Sequence variants of a nanobody against a DUF2141 domain-containing protein

The starting design was a 117-residue nanobody (VHH) with no reliably predicted way of sitting on its target, a DUF2141 domain-containing protein from Alphaproteobacteria. Every structure and outcome here reflects a computer model's reading of the interface, not a bench measurement.

Target sequence: MLANAATIPSTPDLGKAEGRCRPDEAGSSFEVQVKGLKDRIGTLKLEVYPANNTDFLADDNVLVSAGKTFRRVEVPVPASGPVRLCVRVPGPGDYAVSLLHDRDGNRKFGWRIDGIGFAGNPRLGFSKPSAEKASASVGSGPKTISIVMNYRRGLGVAPLASK

Starting design: EVQLVESGGGLVQPGGSLTLSCAASGFTISDYIMAWYRQAPGKKRELVANIDDEGDTEYMKSVKGRFTISRDNAKNSVYLQMNSLRAEDTAVYYCAAKENILSTLYWGQGTLVTVSS

The two are predicted to dock like this:
């Protein structure tokens, strides 16, 4: 009956319940300060992965079916003010963190329009970073990190010039 | 299964022109970002030009105005028109394809362009 390897379907909600911070979250978590947004349209999608190249940016349902770390926070971009996201993680350790600014919402590749950022703010060319360069460490309590968004610039992606 | 096959390389004098072609098979380029890279001996491979699924293009500074990337989705092919060629354009040129910036690139086998008197 089960088609293959007991893999569950991919859905937008995978990882959200586990990633939801509580009021005054005191456990292992990232508070992500989002910098360099091009504009305030669309949504922000923050995702947390195991800090290794095999699992980094792997499909959500594959990770969850394998019992591996996957967390997701998805919110509309706030109309004004500082932009912060909170995500809970399983415990102390290293995690790869990605942030998508989905400006058109059509789910198609948006390399021309959408923004992308990673923990550690690695330089991005025309390739994704290694998991190590896209990771941050957290202890038993909250850790604040900043992610600077990248948008298409010339032949690659880069942060916008901003103040 | 997935293949990108470059052609059109050769020997050309400085100031000359050359058209490179890349034929894709095993997938449809319609939704892909297509690109040309080049690698001179002893140098790292570098991105020369790309063209997205909507036809928008970008070029490295040293080739802008001289090279034109184009796509023909009906023929599942991508082209690089190279004009005003210079000795520093000598390299193996590679066609590449990716679905988005986070995807792994598919690579062709390369075609040699030599610009020499």
């Amino acid at each position: 009956m089960l088609a293959n390897a007991a893999t569950i379907p991919s859905t937008p909600d995978l990882g959200k319940a586990e990633g939801r911070c509580r009021p005054d979250e005191a456990g292992s978590s990232f508070e992500v300060q989002v910098k360099g947004l091009k504009d305030r349209i669309g949504t922000l999608k923050l995702e947390v992965y195991p800090a290794n190249n095999t699992d980094f940016l792997a499909d959500d349902n594959v990770l969850v079916s394998a019992g591996k770390t996957f967390r997701r926070v998805e919110v509309p971009v706030p109309a004004s003010g500082p932009v912060r996201l909170c995500v809970r993680v399983p415990g102390p350790g290293d995690y790869a963190v990605s942030l998508l600014h989905d400006r058109d919402g059509n789910r198609k590749f948006g390399w021309r329009i959408d923004g992308i950022g990673f923990a550690g703010n690695p330089r991005l060319g025309f390739s994704k970073p290694s998991a190590e360069k896209a990771s941050a460490s957290v202890g038993s309590g909250p850790k604040t990190i900043s992610i600077v968004m990248n948008y298409r610039r010339g032949l690659g992606v880069a942060p916008l010039a901003s103040k | 299964e997935v293949q990108l096959v470059e052609s059109g390389g050769g020997l050309v004098q400085p100031g000359g022109s050359l058209t490179l072609s890349c034929a894709a098979s095993g997938f449809t380029i319609s939704d892909y970002i297509m690109a040309w890279y080049r690698q001179a001996p002893g140098k790292k491979r570098e991105l020369v030009a790309n063209i997205d699924d909507e036809g928008d293009t970008e070029y490295m500074k040293s080739v802008k105005g001289r090279f034109t990337i184009s796509r023909d989705n009906a023929k599942n092919s991508v082209y690089l028109q190279m004009n005003s060629l210079r000795a520093e354009d000598t390299a193996v040129y590679y066609c590449a394809a990716k679905e988005n910036i986070l995807s792994t690139l598919y690579w062709g086998q390369g075609t040699l362009v030599t610009v020499s008197s």

Numbering runs sequentially along each chain and follows no antibody scheme. All mutations were in the binder, and each trial was compared with the parent sequence, meaning the best design up to that point.

1. D to L at position 31 (CDR1) and L to D at position 102 (CDR3) underperformed the start in silico. One loop traded a negative charge for a hydrophobic side chain, and the other did the reverse. Neither design could be placed reliably on the target, so no contacts explained the drop.

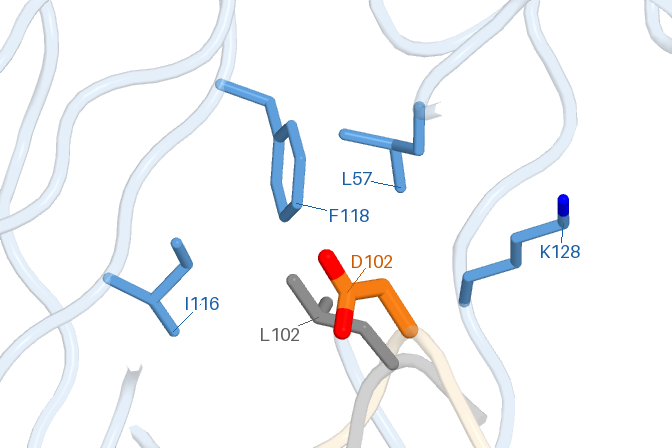
L to D at position 102, with the old side chain in gray, the new one in orange, and target residues L57, I116, F118 and K128 in blue. Here and below, any dashes link polar atoms that lie close in one sampled model; the text counts only contacts that most of the models share.

2. D to L at position 53 (CDR2) and I to V at position 101 (CDR3) also underperformed. The first removed a charge and the second shortened a branched side chain by one carbon. The binding mode stayed unresolved, as did the cause.

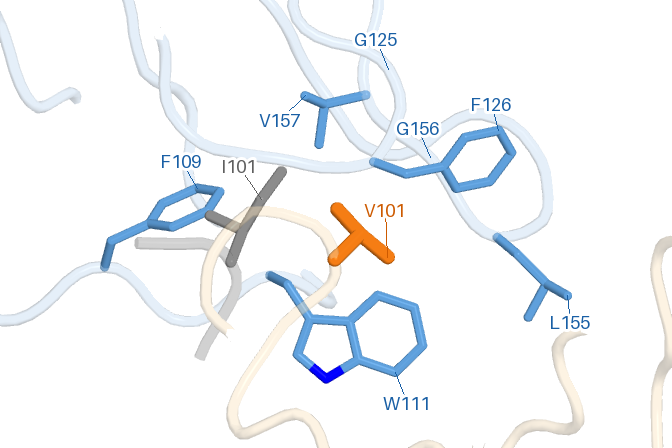
I to V at position 101, near target F109, W111, F126 and V157.

3. With N to S at position 50 and E to T at position 54, the design underperformed the parent sequence. Both put small hydroxyl side chains into CDR2, replacing an amide and an acid, but there was still no dependable interface to interpret.

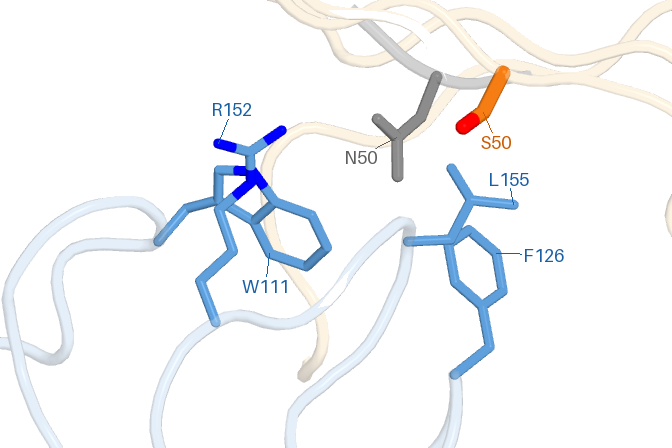
N to S at position 50, with target W111, F126, R152 and L155.

4. Combining I to Y at position 33, E to Y at position 58 and K to I at position 98 gave a variant that underperformed in silico. Adding aromatic rings to CDR1 and CDR2 and removing a positive charge from CDR3 did not settle the docking. The start remained the parent sequence.

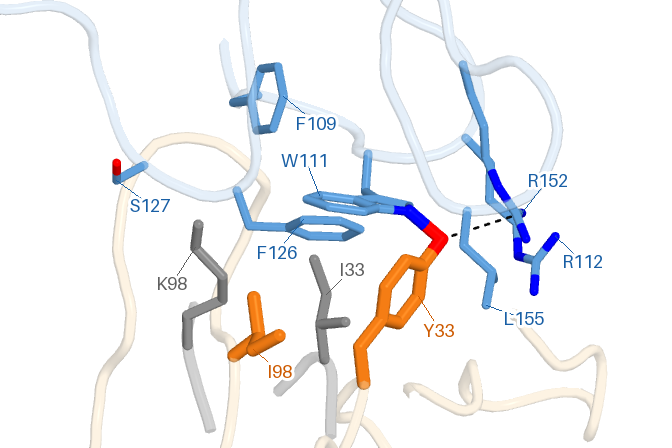
I to Y at position 33 and K to I at position 98, with target F109, W111, F126 and R152.

5. E to Y at position 58 and T to D at position 104 outperformed the start, and both were carried forward. The model now placed the nanobody at a defined site, with binder Y58 against target L155 and binder D104, in CDR3, forming a salt bridge with target K128. A ring plausibly suited a leucine neighbor better than an acid would, while aspartate complemented the lysine. Y58 had also appeared in trial 4, so it did not guarantee a gain.

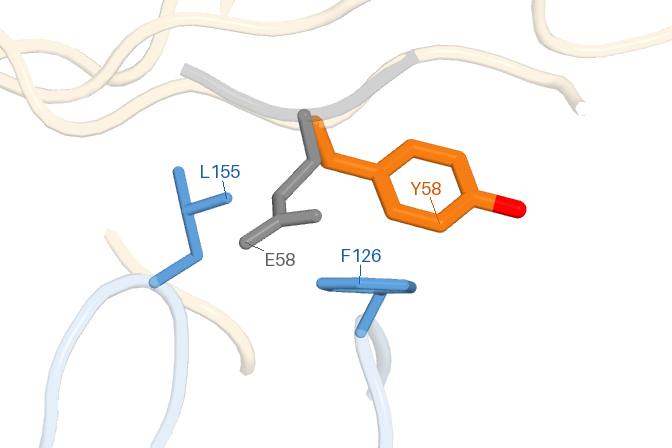
E to Y at position 58 beside target F126 and L155, with the old binder overlaid on the new pose.

6. N to F at position 50, K to L at position 98 and D to Q at position 104 underperformed by a wide margin. In the parent sequence, N50 lay against target L155, K98 hydrogen-bonded to the backbone of target F126, and D104 paired with target K128. The variant had no trustworthy placement. A leucine side chain cannot donate that hydrogen bond and glutamine cannot form a salt bridge, so either loss may have mattered, as may the bulk of F50.

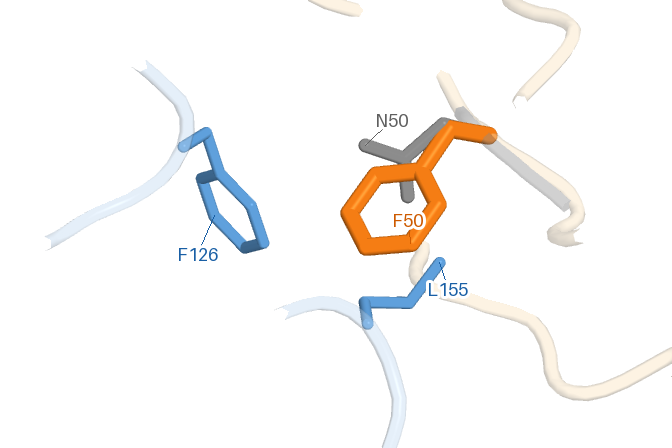
N to F at position 50 near target F126 and L155, with the variant overlaid on the earlier pose.

7. D to E at position 53 and L to A at position 105 (CDR3) outperformed in silico and were kept. Neither position touched the target consistently, before or after. Elsewhere, binder N50 gained a hydrogen bond to the backbone of target L155, and binder Y58 came to rest against target R152, so the benefit was probably indirect.

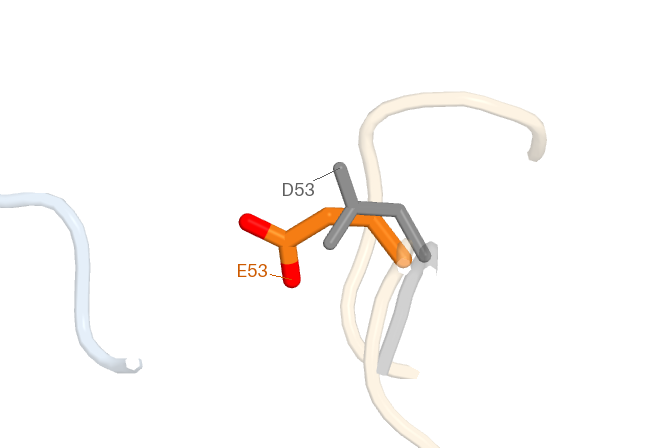
D to E at position 53, with the old binder overlaid on the new pose and no target residue near enough to draw.

8. The variant with I to R at position 33, D to F at position 52 and N to Q at position 100 greatly underperformed. Binder I33 had nestled against target W111 and F126, while binder D52 had contacted W111 and formed a salt bridge with target R152. Binder N100 had only grazed target F109. The docking became uncertain, possibly because a positive charge was placed near R152 just as its acidic partner was removed.

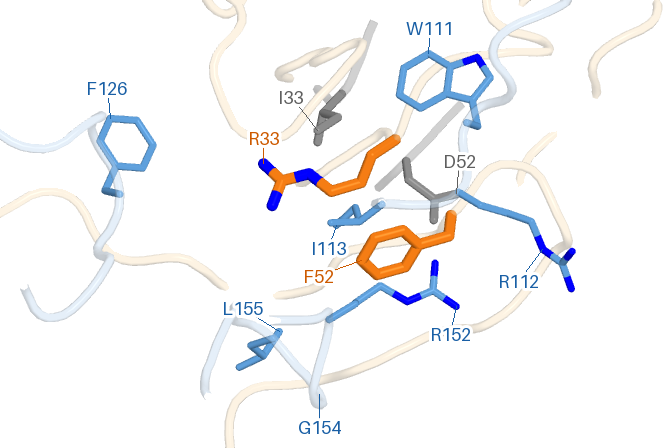
D to F at position 52 and I to R at position 33, with target W111, R112, F126 and R152.

9. Y to V at position 58, E to I at position 99 and I to E at position 101 underperformed heavily. Binder I101 had sat among target F109, W111, F126 and V157, its backbone hydrogen-bonded to that of target K128. Burying a charge in such nonpolar surroundings is costly, which may be why the variant no longer docked convincingly. The trial also removed the Y58 side chain, which had contacted target R152, G154 and L155, whereas binder E99 had no regular partner.

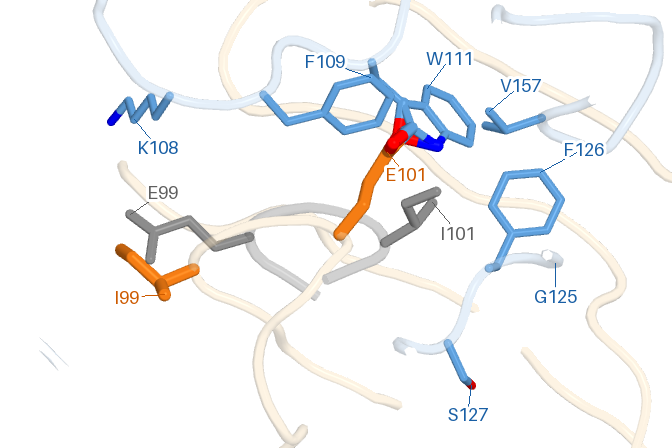
I to E at position 101 and E to I at position 99, with target F109, W111, F126 and V157.

10. Y to A at position 58 and L to R at position 102 outperformed the parent sequence and replaced it. Binder L102 had made hydrophobic contacts with target L57, F109, I116 and F118. R102 kept L57 and I116 while adding a salt bridge with target E47 and a hydrogen bond to target Y49. Arginine's long aliphatic stem and charged tip seemed to suit this mixed patch. Binder A58 gave up target R152 but still touched G154 and L155, so a ring was not essential there.

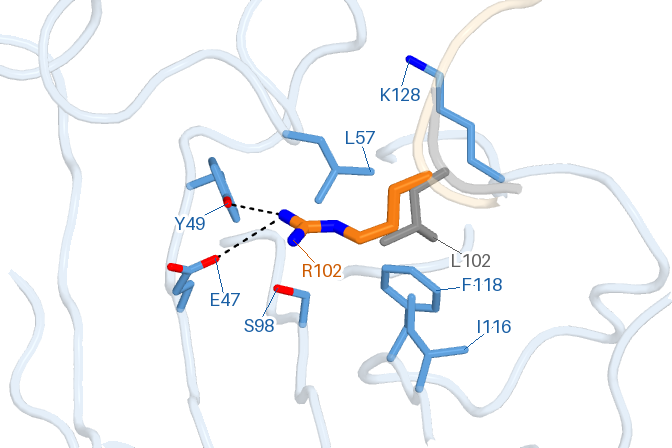
L to R at position 102, with target E47, Y49, L57 and I116.

11. I to Y at position 33 and E to L at position 54 strongly underperformed in silico. Binder I33 had touched only target F126 in this parent sequence, whereas Y33 also reached target W111 and hydrogen-bonded to target R152. Binder L54 met target R112, where E54 had made no lasting contact, and more packing appeared elsewhere. The contacts did not explain the loss: a busier interface was not a better one.

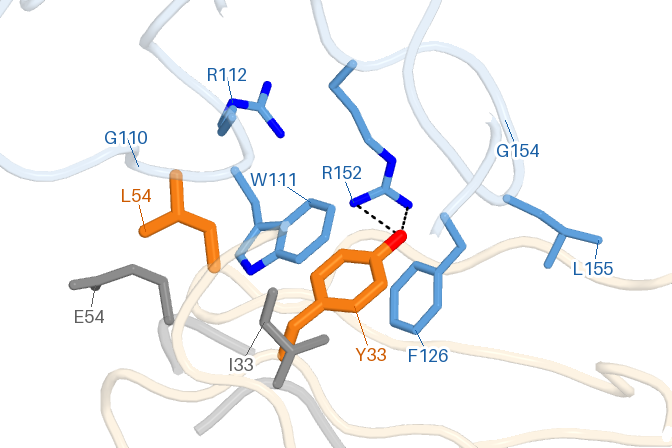
I to Y at position 33 and E to L at position 54, with target W111, R112, F126 and R152.

12. After D to N at position 52 and K to L at position 98, the design underperformed severely. Binder D52 had been salt-bridged to target R112, and binder K98 had both lain against target F126 and hydrogen-bonded to its backbone. Asparagine kept the shape without the charge, and leucine offered hydrocarbon without the amine. Either change could have accounted for the loss of a well-defined complex.

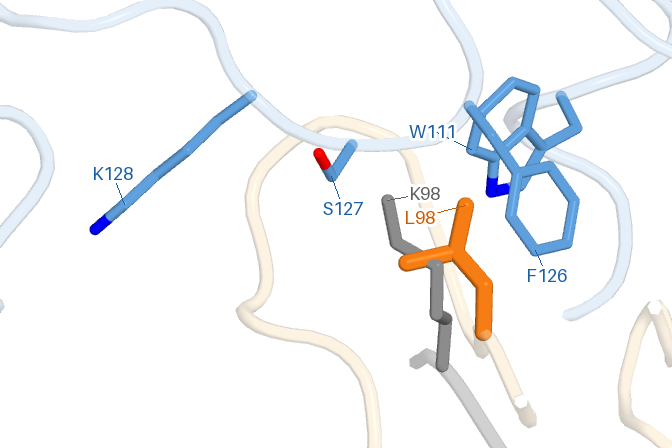
K to L at position 98, with target W111, F126, S127 and K128.

13. E to Y at position 53, G to V at position 55 and S to T at position 103 outperformed in silico, and all three were retained. Where binder E53 had just brushed target W111, Y53 hydrogen-bonded to its backbone. Binder V55 stayed off the target, and T103 made marginal contact with target K128. Binder D56 also gained a salt bridge with target R152, and N100 settled against target F109. Y53 offered the most direct explanation, though it was not tested alone.

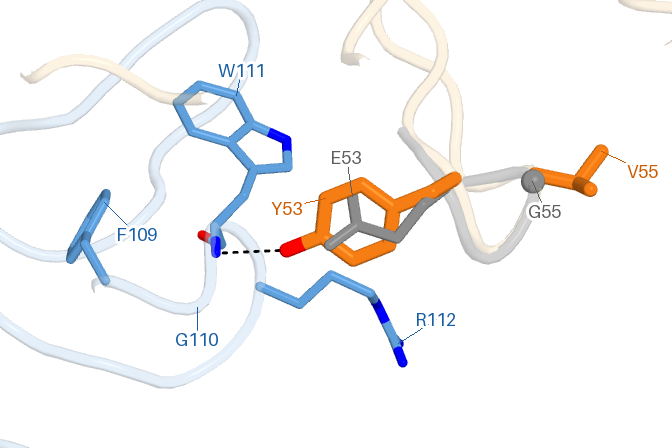
E to Y at position 53 and G to V at position 55, with target F109, G110, W111 and R112.

14. K to L at position 98 and T to Q at position 103 underperformed by a large margin. The model could no longer position the binder with confidence. Since T103 had hardly engaged target K128, the likelier cause was losing the hydrogen bond from binder K98 to the backbone of target F126, in line with trials 6 and 12.

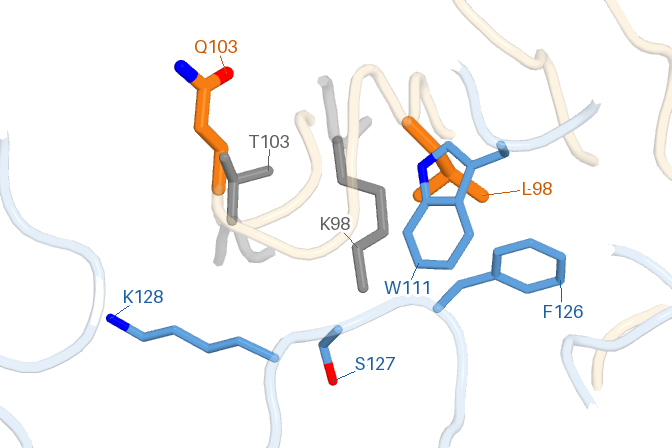
K to L at position 98 and T to Q at position 103, with target W111, F126, S127 and K128.

15. D to E at position 56 and K to R at position 98 underperformed the parent sequence. Binder D56 had bridged both target R112 and R152, but E56 held only R112. Binder R98 lay against target F126 and S127 without lysine's backbone hydrogen bond, and N100 lost target F109. Both charges were preserved, which suggested that side-chain length and geometry mattered too.

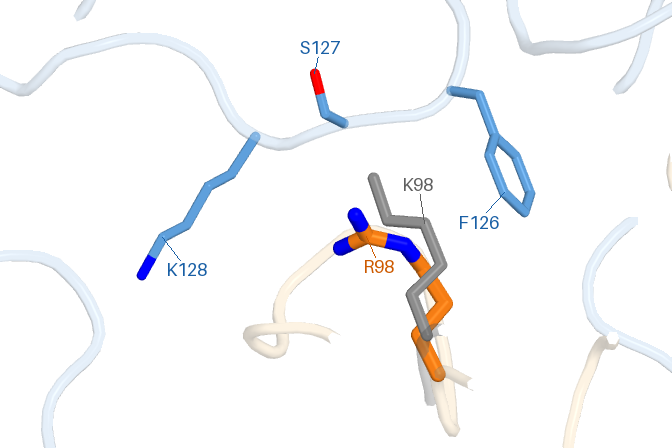
K to R at position 98, with target F126, S127 and K128.

16. Pairing D to E at position 52 with D to M at position 104 made the design underperform sharply. The two binder aspartates had formed salt bridges with target R152 and K128, respectively, and the variant had no clear binding mode. Methionine could not pair with the lysine, and the longer glutamate may have fitted poorly beside target W111 and R112.

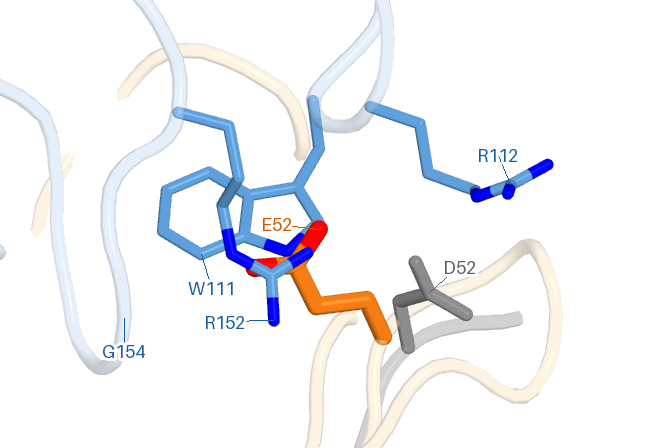
D to E at position 52 near target W111, R112 and R152, with the variant overlaid on the earlier pose.

17. I to L at position 33 and D to E at position 52 likewise underperformed greatly. Binder L33 kept the contacts with target W111 and F126. Binder E52 kept the salt bridge with target R152 and added hydrogen bonds to the backbone of target W111 and R112. In CDR3, however, K98 lost its hydrogen bond to target F126 and R102 lost its salt bridge with target E47. These conservative mutations may have shifted the binder enough to disturb another loop.

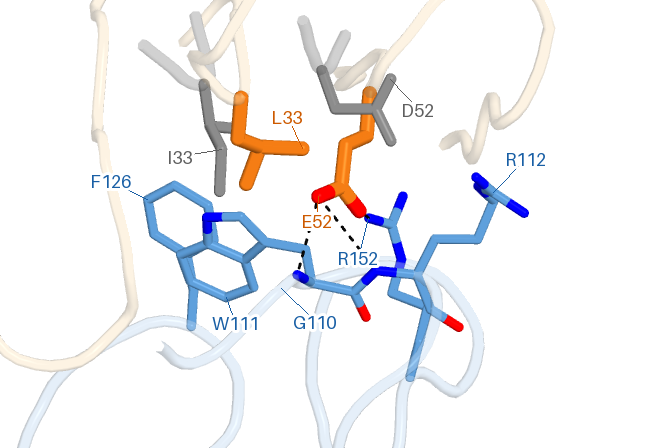
D to E at position 52 and I to L at position 33, with target W111, R112, F126 and R152.

18. N to P at position 50, E to R at position 54 and I to V at position 101 underperformed heavily in silico. Binder P50 touched target W111, F126 and L155 but lacked asparagine's hydrogen bond to the L155 backbone. Position 54 exchanged its contact with target R112 for a salt bridge with the target's own D104, and binder D52 also lost its packing against R112. Binder V101 retained only target F109 and F126, dropping I116, S127, V157 and the backbone bond to K128. Any of these losses could have contributed.

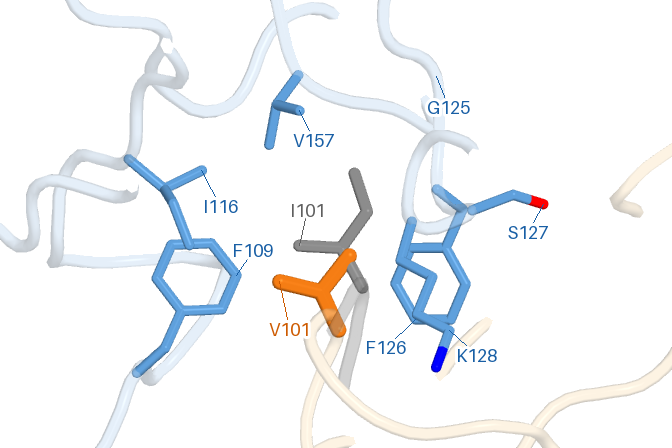
I to V at position 101, with target F109, I116, F126, K128 and V157.

The best design overall came from trial 13. It far outperformed the start in silico and had a confidently predicted interface. It differed from the start by carrying Y53, V55, A58, R102, T103, D104 and A105.

Final design: EVQLVESGGGLVQPGGSLTLSCAASGFTISDYIMAWYRQAPGKKRELVANIDYEVDTAYMKSVKGRFTISRDNAKNSVYLQMNSLRAEDTAVYYCAAKENIRTDAYWGQGTLVTVSS

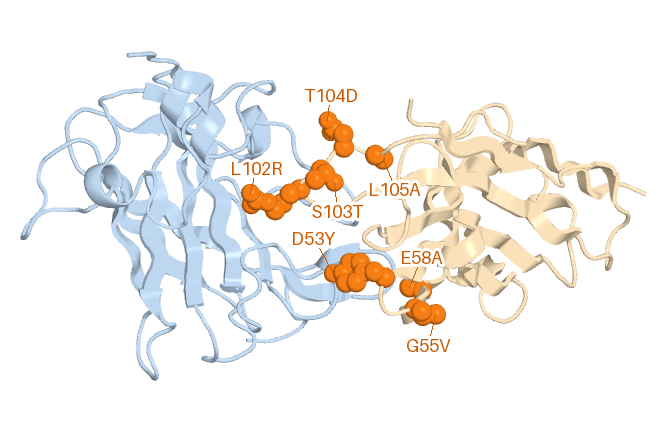
The whole final complex, with the target in pale blue, the binder in pale orange, and side chains that differ from the start as orange spheres.

Since every trial combined mutations, the preferences at single positions were inferences. In CDR3, the predictions favored isoleucine at 101 to fill the hydrophobic patch of target F109, I116, F126 and V157. Around it they favored specific polar partners: lysine at 98 for the backbone of target F126, arginine at 102 for target E47 and Y49, and aspartate at 104 for target K128.

In CDR2, they favored short acids at 52 and 56 facing target R112 and R152, with asparagine at 50 and tyrosine at 53 bonding to the target backbone at L155 and W111. Alanine was enough at 58. Binder I33 and framework L47 supplied aliphatic packing across target W111, F126 and L155.

The predictions argued against variants that charged or shortened binder position 101, neutralized 52, 98 or 104, or replaced I33 or N50. Even those with glutamate at 52 or 56, or arginine at 98, underperformed. Overall, they favored a snug hydrophobic center flanked by charged side chains of both matching sign and suitable length.